Researcher: The starting design is an antibody Fv against a YlxR family protein from Leptolyngbyales.

Target: MKPNLRCCVSCRKIADKEDFWRIVRVYSTRTVQLDHGMGRSAYLCPTAACLQAAQKKNRLARALRVTVPETLYQVLWQRLAEDSASPRTPDPDATFPSSQASPPVQGLG

Starting design: VH: EVQLVESGGGLIQPGGSLRLSCAASGLIISDYIMSWVRQAPGKGLEWVSVLWIGGSTDYAGSVKGRFTISRDNSKNTLYLQMNSLRAEDTAVYYCARSTLNGSFDVWGQGTTVTVSS VL: DIQMTQSPSSLSASVGDRVTITCRASQSIIIFVNWYQQKPGKAPKLLIYAASKLQSGVPSRFSGSGSGTDFTLTISSLQPEDFATYYCQQSFDLSSITFGPGTKVDIK

A model of the two together, with the target as the first chain:
């Protein structure tokens, strides 16, 4: 079952995509967002060690070929600090908030 | 009510094998990062293994190559297969749920493994 | 592997005392430390996560602080039910989790 394997940009662990956060550069807007959207994606272990390495070595920007805003890193650090017993990495729903509010959004499930 | 119940502990000779089970209720095991943590008599807590949501695994150096963590989703049960057991594996074994912040917020009551000749 | 140490290894205190327990990591773990209480014959109970955040249902007399390598757990006014062993645990690297050796808090 190879179709679902991804590689962490920091530690290079190869595992099922469900083991990772997904960071997306959206085709239509060229903006960077978390978990959902259509576009070039980078994968990162949801751990402080991997997030720190990605931030220090600019690994997300290199993988996505775009500048990654500091606010995106702040959101990921906040996820690690919160009392969230999130059962899975958030999966986007079919609706994504944009200037037009028509593309996919964080999903039910 | 979320509950984890371990079983399968017992007395075993060095070199033997045991399989521990952790039956879950009130949660679906495959939705969470799950771990085994052990505590030798009179000693502190020692992390043993983790099973990630997508199925990858990590092990403490002291058990790597001898222990295997797994799950059976149809039975909603986590397992720890312990092979080539040693006296130093004598402990209470807890199964626990990890949160995203890496804390263990749900624990079973433990099952005791004694490795003695 | 990230080594965690605790100080003191044990202490005796009276009801009403302020108790401070320290934990030190062998490298910076930012704020990624958790604290547990364990009573004899029982499973550990999560008290504090992310260095300073109080777990739901835990009394407000428990607090945590610190960042980097040095962390503290404080019990502002010790109660009879607080006599237990306390453990810190790093959550900086989830592929190699480590606990401190524990601090036993006894009745004086």
């Amino acid at each position: 079952m190879k179709p679902n394997l991804r590689c962490c940009v920091s530690c290079r662990k190869i595992a099922d995509k469900e083991d990772f956060w997904r960071i997306v550069r959206v085709y239509s807007t060229r903006t960077v967002q978390l978990d959902h959207g259509m576009g070039r994606s980078a994968y990162l272990c949801p751990t402080a060690a991997c997030l720190q390495a990605a931030q220090k070595k600019n690994r997300l920007a290199r993988a996505l070929r775009v500048t990654v805003p500091e606010t995106l890193y702040q959101v990921l650090w906040q996820r690690l600090a919160e009392d969230s017993a999130s059962p899975r990495t958030p999966d986007p729903d079919a609706t994504f908030p944009s200037s037009q509010a028509s593309p996919p959004v964080q999903g039910l499930g | 009510e979320v509950q984890l119940v371990e079983s399968g502990g017992g007395l075993i000779q060095p070199g033997g094998s045991l399989r521990l089970s952790c039956a879950a209720s009130g949660l679906i095991i495959s939705d969470y990062i799950m771990s085994w943590v052990r505590q030798a008599p009179g000693k502190g807590l020692e992390w043993v293994s983790v099973l990630w949501i997508g199925g990858s695994t990590d092990y403490a150096g002291s058990v790597k190559g001898r222990f295997t963590i797994s799950r059976d989703n149809s039975k909603n049960t986590l397992y720890l297969q312990m092979n080539s057991l040693r006296a130093e594996d004598t402990a209470v074994y807890y199964c626990a749920r990890s949160t995203l912040n890496g804390s263990f917020d749900v624990w079973g009551q433990g099952t005791t493994v004694t490795v003695s000749s | 592997d990230i080594q965690m140490t605790q100080s003191p290894s044990s202490l005796s205190a009276s009801v009403g005392d302020r108790v401070t327990i320290t934990c030190r990591a062998s490298q910076s773990i930012i704020i990624f430390v958790n604290w547990y209480q364990q009573k004899p014959g029982k499973a550990p109970k999560l008290l504090i996560y992310a260095a300073s955040k109080l777990q739901s249902g835990v009394p407000s007399r428990f607090s945590g602080s610190g960042s980097g390598t040095d962390f503290t757990l404080t019990i502002s006014s010790l109660q009879p039910e607080d006599f237990a062993t306390y453990y810190c645990q790093q959550s900086f690297d989830l592929s190699s989790i480590t606990f401190g050796p524990g601090t036993k808090v006894d009745i004086k």

How does it sit?

Modeller: Every structure and binding outcome here is computed, not measured. Numbering runs sequentially along each chain; antibody residues carry VH or VL, and the rest are the target's. VH CDR-H2 meets Lys13, Asp19, Pro46 and Thr47, while CDR-H1 and CDR-H3 follow the loop around Glu82 to Pro87. VL rests on helical residues, including Ala48, Trp77 and Leu80.

Researcher: If we swap in VH p.Gly54Lys and VL p.Phe92Ala, does the binder hold on any differently?

Modeller: Yes, it is predicted to hold far less well, with no reliable pose. The VH Gly54 backbone hydrogen-bonds to Asp19, and VL Phe92 covers Ala48, Ala49 and Gln52. Lysine may crowd the turn, and alanine gives up the ring; either could be responsible.

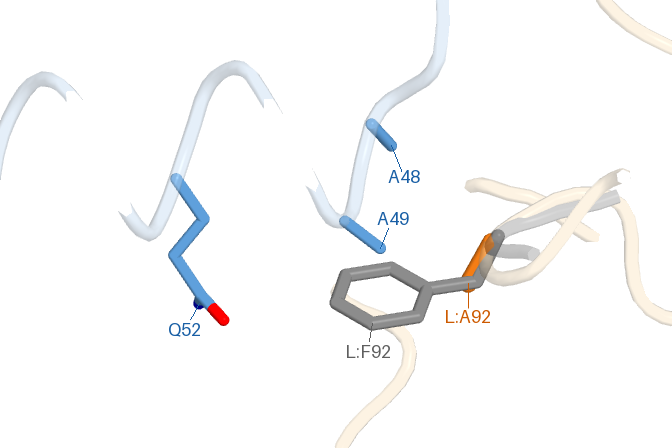
VL p.Phe92Ala on the earlier pose near Ala48, Ala49 and Gln52, with the old side chain gray, the new orange and target residues blue. Each close-up shows one of several predicted models, with close polar atoms joined by dashes; the text goes by what most predictions agree on, which may be fewer bonds.

Researcher: Would VH p.Trp52Val likely compromise the hold?

Modeller: Yes, severely, by prediction; no dependable pose emerges. VH Trp52 lies against Pro46 and Thr47, and valine is probably too small to replace its broad ring.

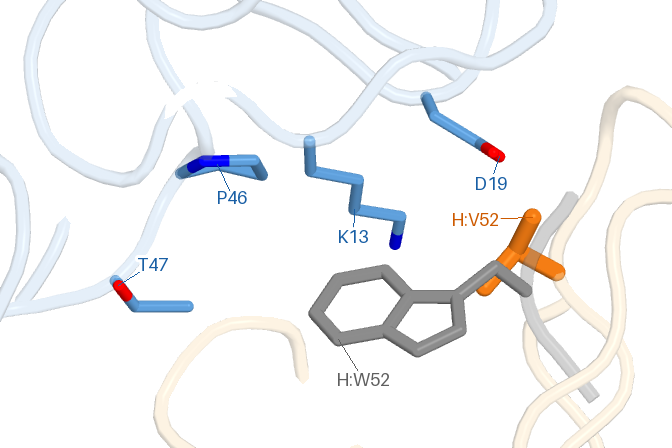
VH p.Trp52Val on the earlier pose, with Lys13, Asp19, Pro46 and Thr47.

Researcher: What would you anticipate from VL p.Phe32Leu with VL p.Lys53Thr?

Modeller: A large predicted decline, again without a trustworthy pose. VL Phe32 nestles against Ala48, Trp77 and Leu80, and VL Lys53 hydrogen-bonds to the Ala81 backbone. Both replacements have less reach, but their effects can't be separated here.

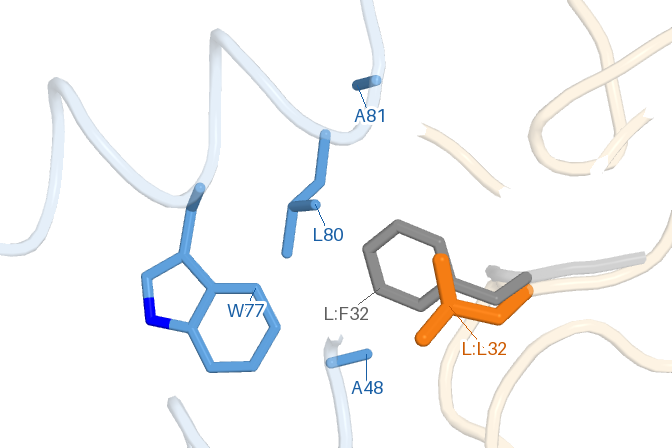
VL p.Phe32Leu on the earlier pose, with Ala48, Trp77, Leu80 and Ala81.

Researcher: Do VH p.Asn101Ser and VL p.Leu94Gly change the hold?

Modeller: Yes, it is modelled to hold better, and this variant becomes the running best. VH Ser101 gives up asparagine's hydrogen bond to the Glu82 backbone and only grazes Leu80 and Asp83. VL Gly94 keeps little of leucine's contact with Thr47. VH Trp52 leaves Pro46, but VH Arg97 gains Ala85 and VH Leu100 gains Arg79, so smaller side chains may let the loops settle differently.

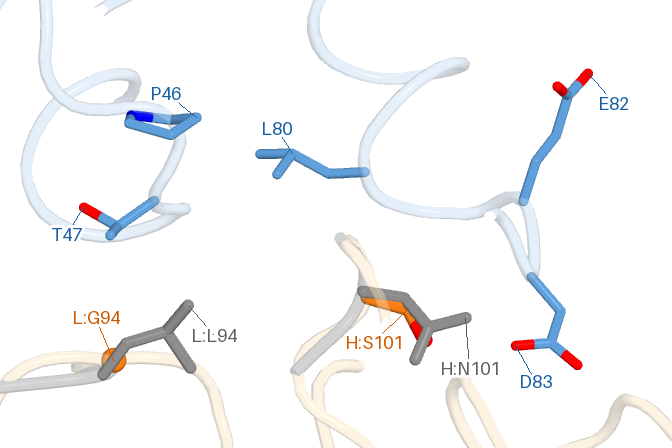
VH p.Asn101Ser and VL p.Leu94Gly, with Pro46, Thr47, Leu80, Glu82 and Asp83.

Researcher: With both carried forward, would VH p.Ile33Val weaken the hold?

Modeller: Unlikely; the predicted hold stays about the same. VH Ile33 only brushes Pro87, so valine has little to lose by falling short. VH Arg97 also slips off Ala85. We keep isoleucine.

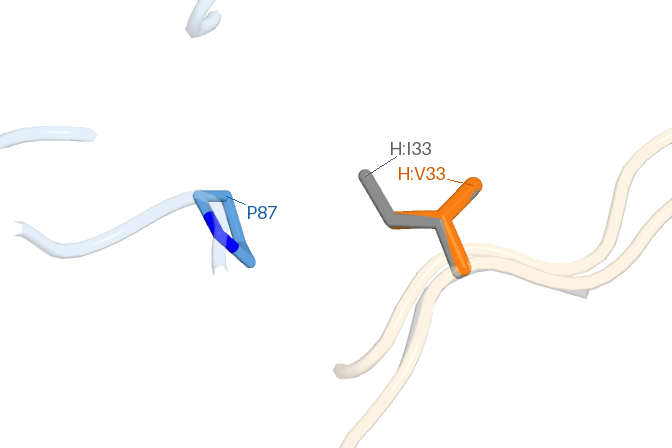
VH p.Ile33Val beside Pro87.

Researcher: What do you expect from VL p.Tyr49Asn with VL p.Phe92Glu?

Modeller: A steep decline in predicted binding, with no credible pose. VL Tyr49 leans on Asp83, while VL Phe92 covers Ala48, Ala49 and Gln52 and pairs backbones with Ala49. A carboxylate plausibly suits those alanines poorly, though both rings go at once.

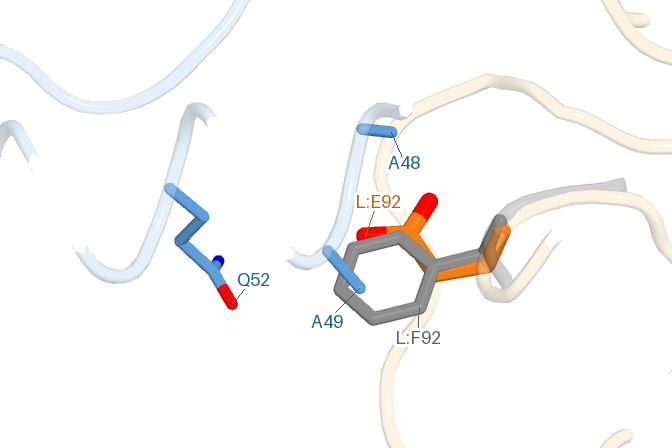
VL p.Phe92Glu on the earlier pose, with Ala48, Ala49 and Gln52.

Researcher: With VH p.Asp31Glu and VL p.Phe32Leu, is the hold any different?

Modeller: Yes, it is predicted to loosen. VH residue 31 stays peripheral, moving from Arg88 toward Ser86 and Pro87. VL Leu32 keeps Ala48 but loses Trp77 and Leu80. Both variants carrying this leucine fare badly, which suggests the patch needs the ring, though neither isolates it.

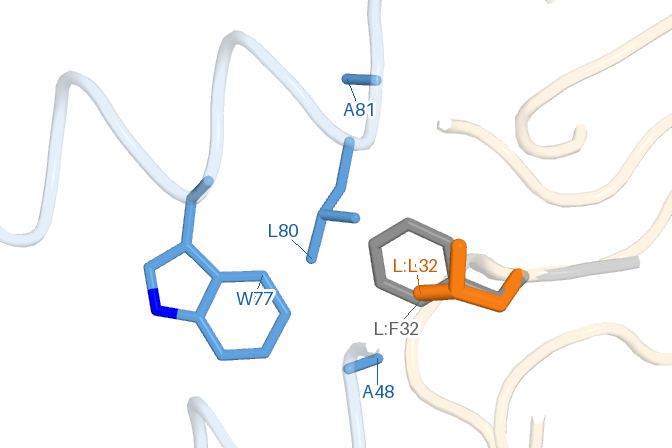
VL p.Phe32Leu, with Ala48, Trp77, Leu80 and Ala81.

Researcher: Would VH p.Leu100Arg compromise binding?

Modeller: Unlikely; the computed hold tightens, making this the running best. VH Leu100 sits against Pro46, Arg79, Leu80 and Ser84, with a backbone hydrogen bond to Ser84. Arginine instead hydrogen-bonds to the Thr89 backbone and forms a salt bridge with Asp91. Its length and positive charge apparently reach partners that leucine cannot.

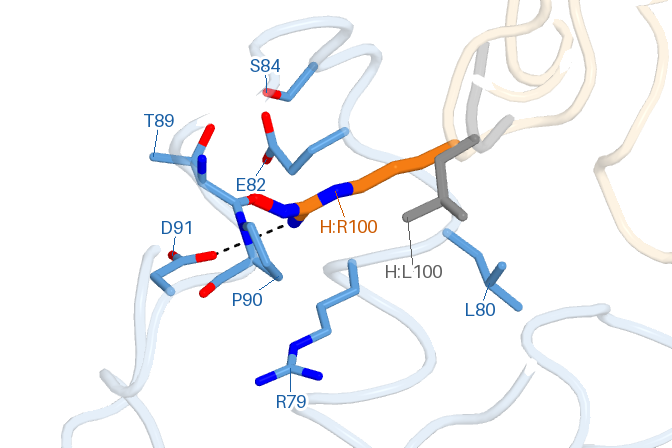
VH p.Leu100Arg, with Arg79, Leu80, Ser84, Thr89 and Asp91.

Researcher: Building on that, what would VH p.Ser56Pro with VH p.Asp105Val do?

Modeller: I'd expect a large decline. VH Ser56 hydrogen-bonds to Lys13 and Asp19; proline, lacking both hydroxyl and backbone NH, merely rests against Ala15 and Asp19. VH residue 105 is marginal near Ala85 either way. Other contacts rearrange, with VH Trp52 leaving Thr47. The lost hydrogen bonds are the likelier cause, although VH Asp105 may support its own loop.

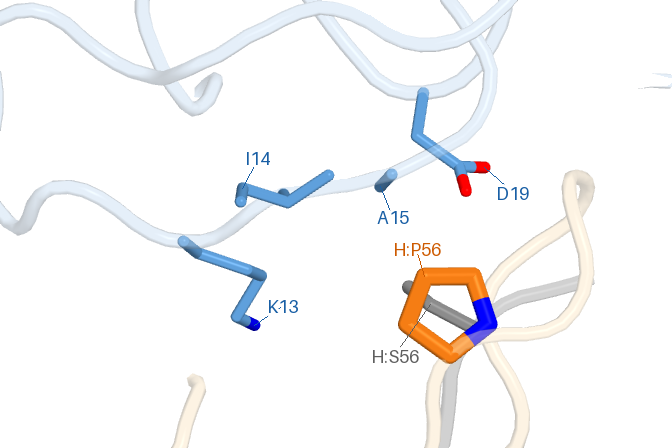
VH p.Ser56Pro, with Lys13, Ile14, Ala15 and Asp19.

Researcher: Do VH p.Asp31Asn and VH p.Tyr32Gln alter the hold?

Modeller: Not really; the prediction is much as before, so neither is kept. VH Asn31 eases off Pro87, and VH Gln32 loses tyrosine's packing on Ala85 and Pro87 and its hydrogen bond to the Ala85 backbone. VH Ile53 and VH Arg100 move against Pro87, perhaps compensating.

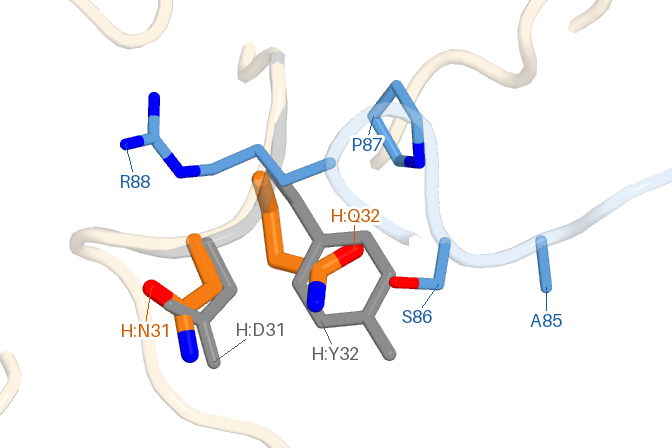
VH p.Asp31Asn and VH p.Tyr32Gln, with Ala85, Ser86, Pro87 and Arg88.

Researcher: Is VH p.Arg100Ile likely to compromise the hold?

Modeller: Yes, the modelled loss is large. The links to Thr89 and Asp91 vanish, the pose shifts, and VH Trp52 leaves Thr47. Unlike the earlier leucine, isoleucine finds no lasting contact, so its branching near the backbone may matter as well as the missing charge.

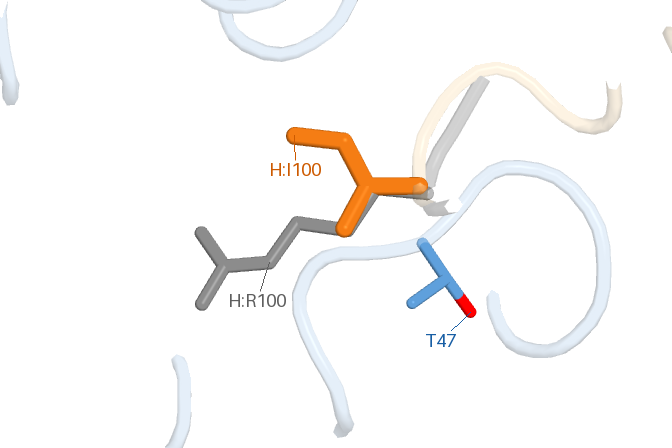
VH p.Arg100Ile near Thr47, with the old binder laid onto the new pose.

Researcher: What outcome would you anticipate for VL p.Lys53Gly?

Modeller: Essentially no predicted change, so lysine stays. Glycine loses the hydrogen bond to the Ala81 backbone and a salt bridge with Glu82, while VH Arg100 picks up Arg88. The lysine's bonds seem dispensable, perhaps because water competes for them.

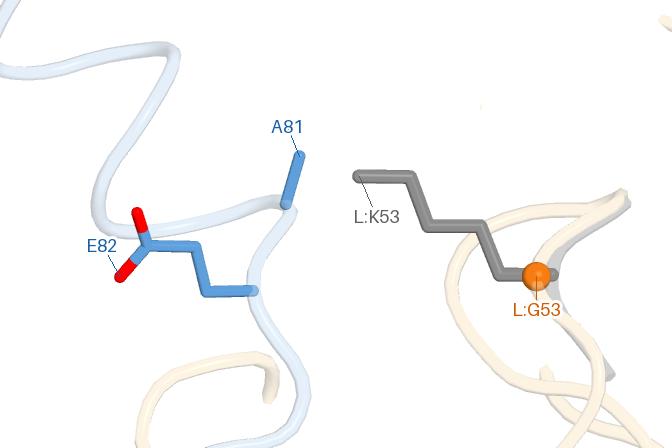
VL p.Lys53Gly, with Ala81 and Glu82.

Researcher: If we swap in VH p.Arg100Gln and VL p.Lys53Trp, does the hold change?

Modeller: Yes, it weakens in the prediction. VH Gln100 hydrogen-bonds to the Ser84 and Ser86 backbones and touches Pro87, but gives up Thr89 and Asp91. VL Trp53 loses Ala81 and Glu82 and finds no stable partner. Since glycine is tolerated there, I suspect the missing arginine, without excluding tryptophan's bulk.

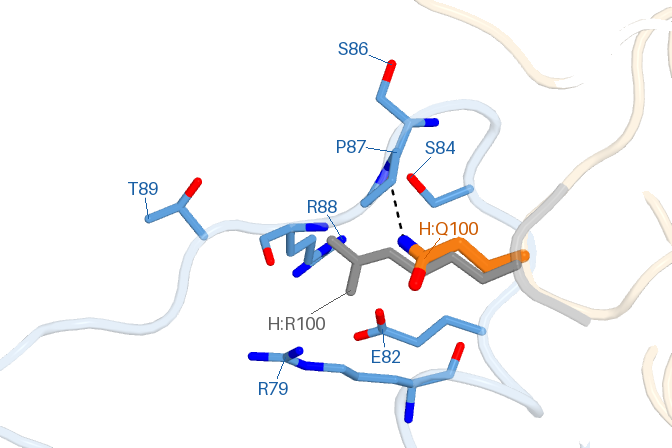
VH p.Arg100Gln, with Ser84, Ser86, Pro87 and Thr89.

Researcher: Would VL p.Gln55Arg hurt the hold?

Modeller: Probably not; the computed hold is unchanged, and glutamine stays. VL Gln55 only skims Asp83, and arginine makes no persistent contact. A nearby opposite charge apparently isn't enough without suitable geometry.

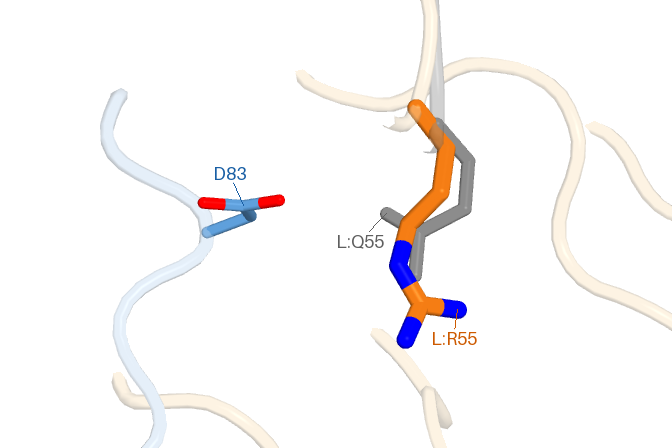
VL p.Gln55Arg near Asp83.

Researcher: What would you expect of VL p.Tyr49Lys?

Modeller: Essentially the same predicted binding, so it isn't adopted. Lysine lies against Asp83 as tyrosine does and hydrogen-bonds to its backbone. CDR-H3 gains contacts from Asp83 to Ala85, while VH Trp52 leaves Thr47. This framework position evidently needs no ring, which casts more suspicion on VL p.Phe92Glu in the earlier pair.

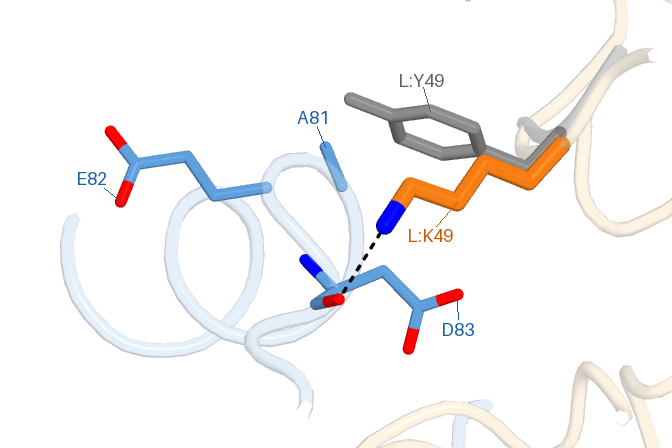
VL p.Tyr49Lys, with Ala81, Glu82 and Asp83.

Researcher: Does VH p.Ser101Asn make the binder hold differently?

Modeller: Not really; it is modelled to hold as before, and serine stays. Restoring asparagine trades a hydrogen bond with Asp83 for glancing contacts with Leu80, Ala81 and Glu82. That hints that VL p.Leu94Gly drives the earlier paired gain, although VH Arg100 now changes the context.

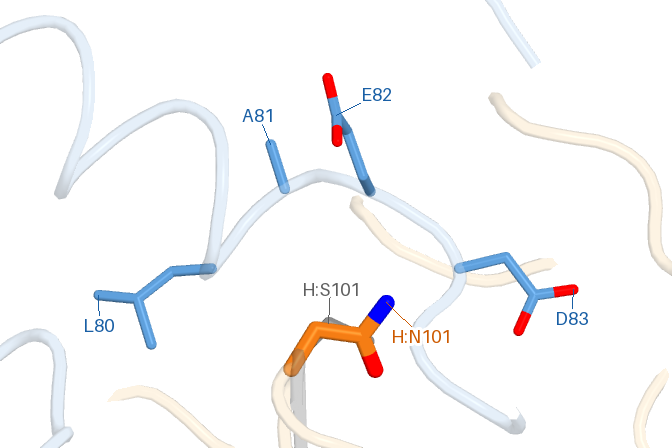
VH p.Ser101Asn, with Leu80, Ala81, Glu82 and Asp83.

Researcher: Which design is best overall?

Modeller: The one combining VH p.Leu100Arg, VH p.Asn101Ser and VL p.Leu94Gly. It is predicted to bind far better than the start, with a confidently modelled interface.

Final design: VH: EVQLVESGGGLIQPGGSLRLSCAASGLIISDYIMSWVRQAPGKGLEWVSVLWIGGSTDYAGSVKGRFTISRDNSKNTLYLQMNSLRAEDTAVYYCARSTRSGSFDVWGQGTTVTVSS VL: DIQMTQSPSSLSASVGDRVTITCRASQSIIIFVNWYQQKPGKAPKLLIYAASKLQSGVPSRFSGSGSGTDFTLTISSLQPEDFATYYCQQSFDGSSITFGPGTKVDIK

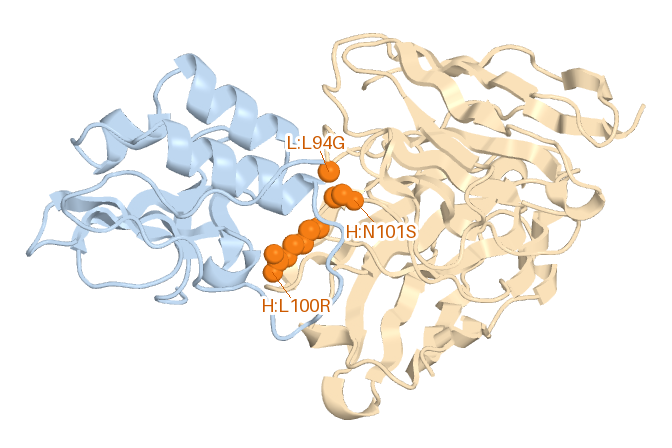
The whole final complex, target pale blue and binder pale orange, with side chains that differ from the start as orange spheres.

Researcher: What does this target want from a binder?

Modeller: The predictions favor a long, positive side chain at VH 100, reaching Thr89 and Asp91, and tryptophan at VH 52, although its contact with Thr47 alone doesn't explain its importance. On evidence from paired mutations, they also favor aromatic rings at VL 32 and VL 92 over the helical surface, glycine at VL 94, and VH Gly54 and VH Ser56 hydrogen-bonding around Asp19 and Lys13.

Small polar residues, VH Thr99, VH Ser101 and VH Ser103, bond to Asp83, though asparagine also serves at VH 101. VH 31 to 33 and VL 49, 53 and 55 tolerate some substitutions without predicted gain. The changes to avoid are isoleucine at VH 100, valine at VH 52 and, less certainly, proline at VH 56 or loss of either ring at VL 32 and VL 92.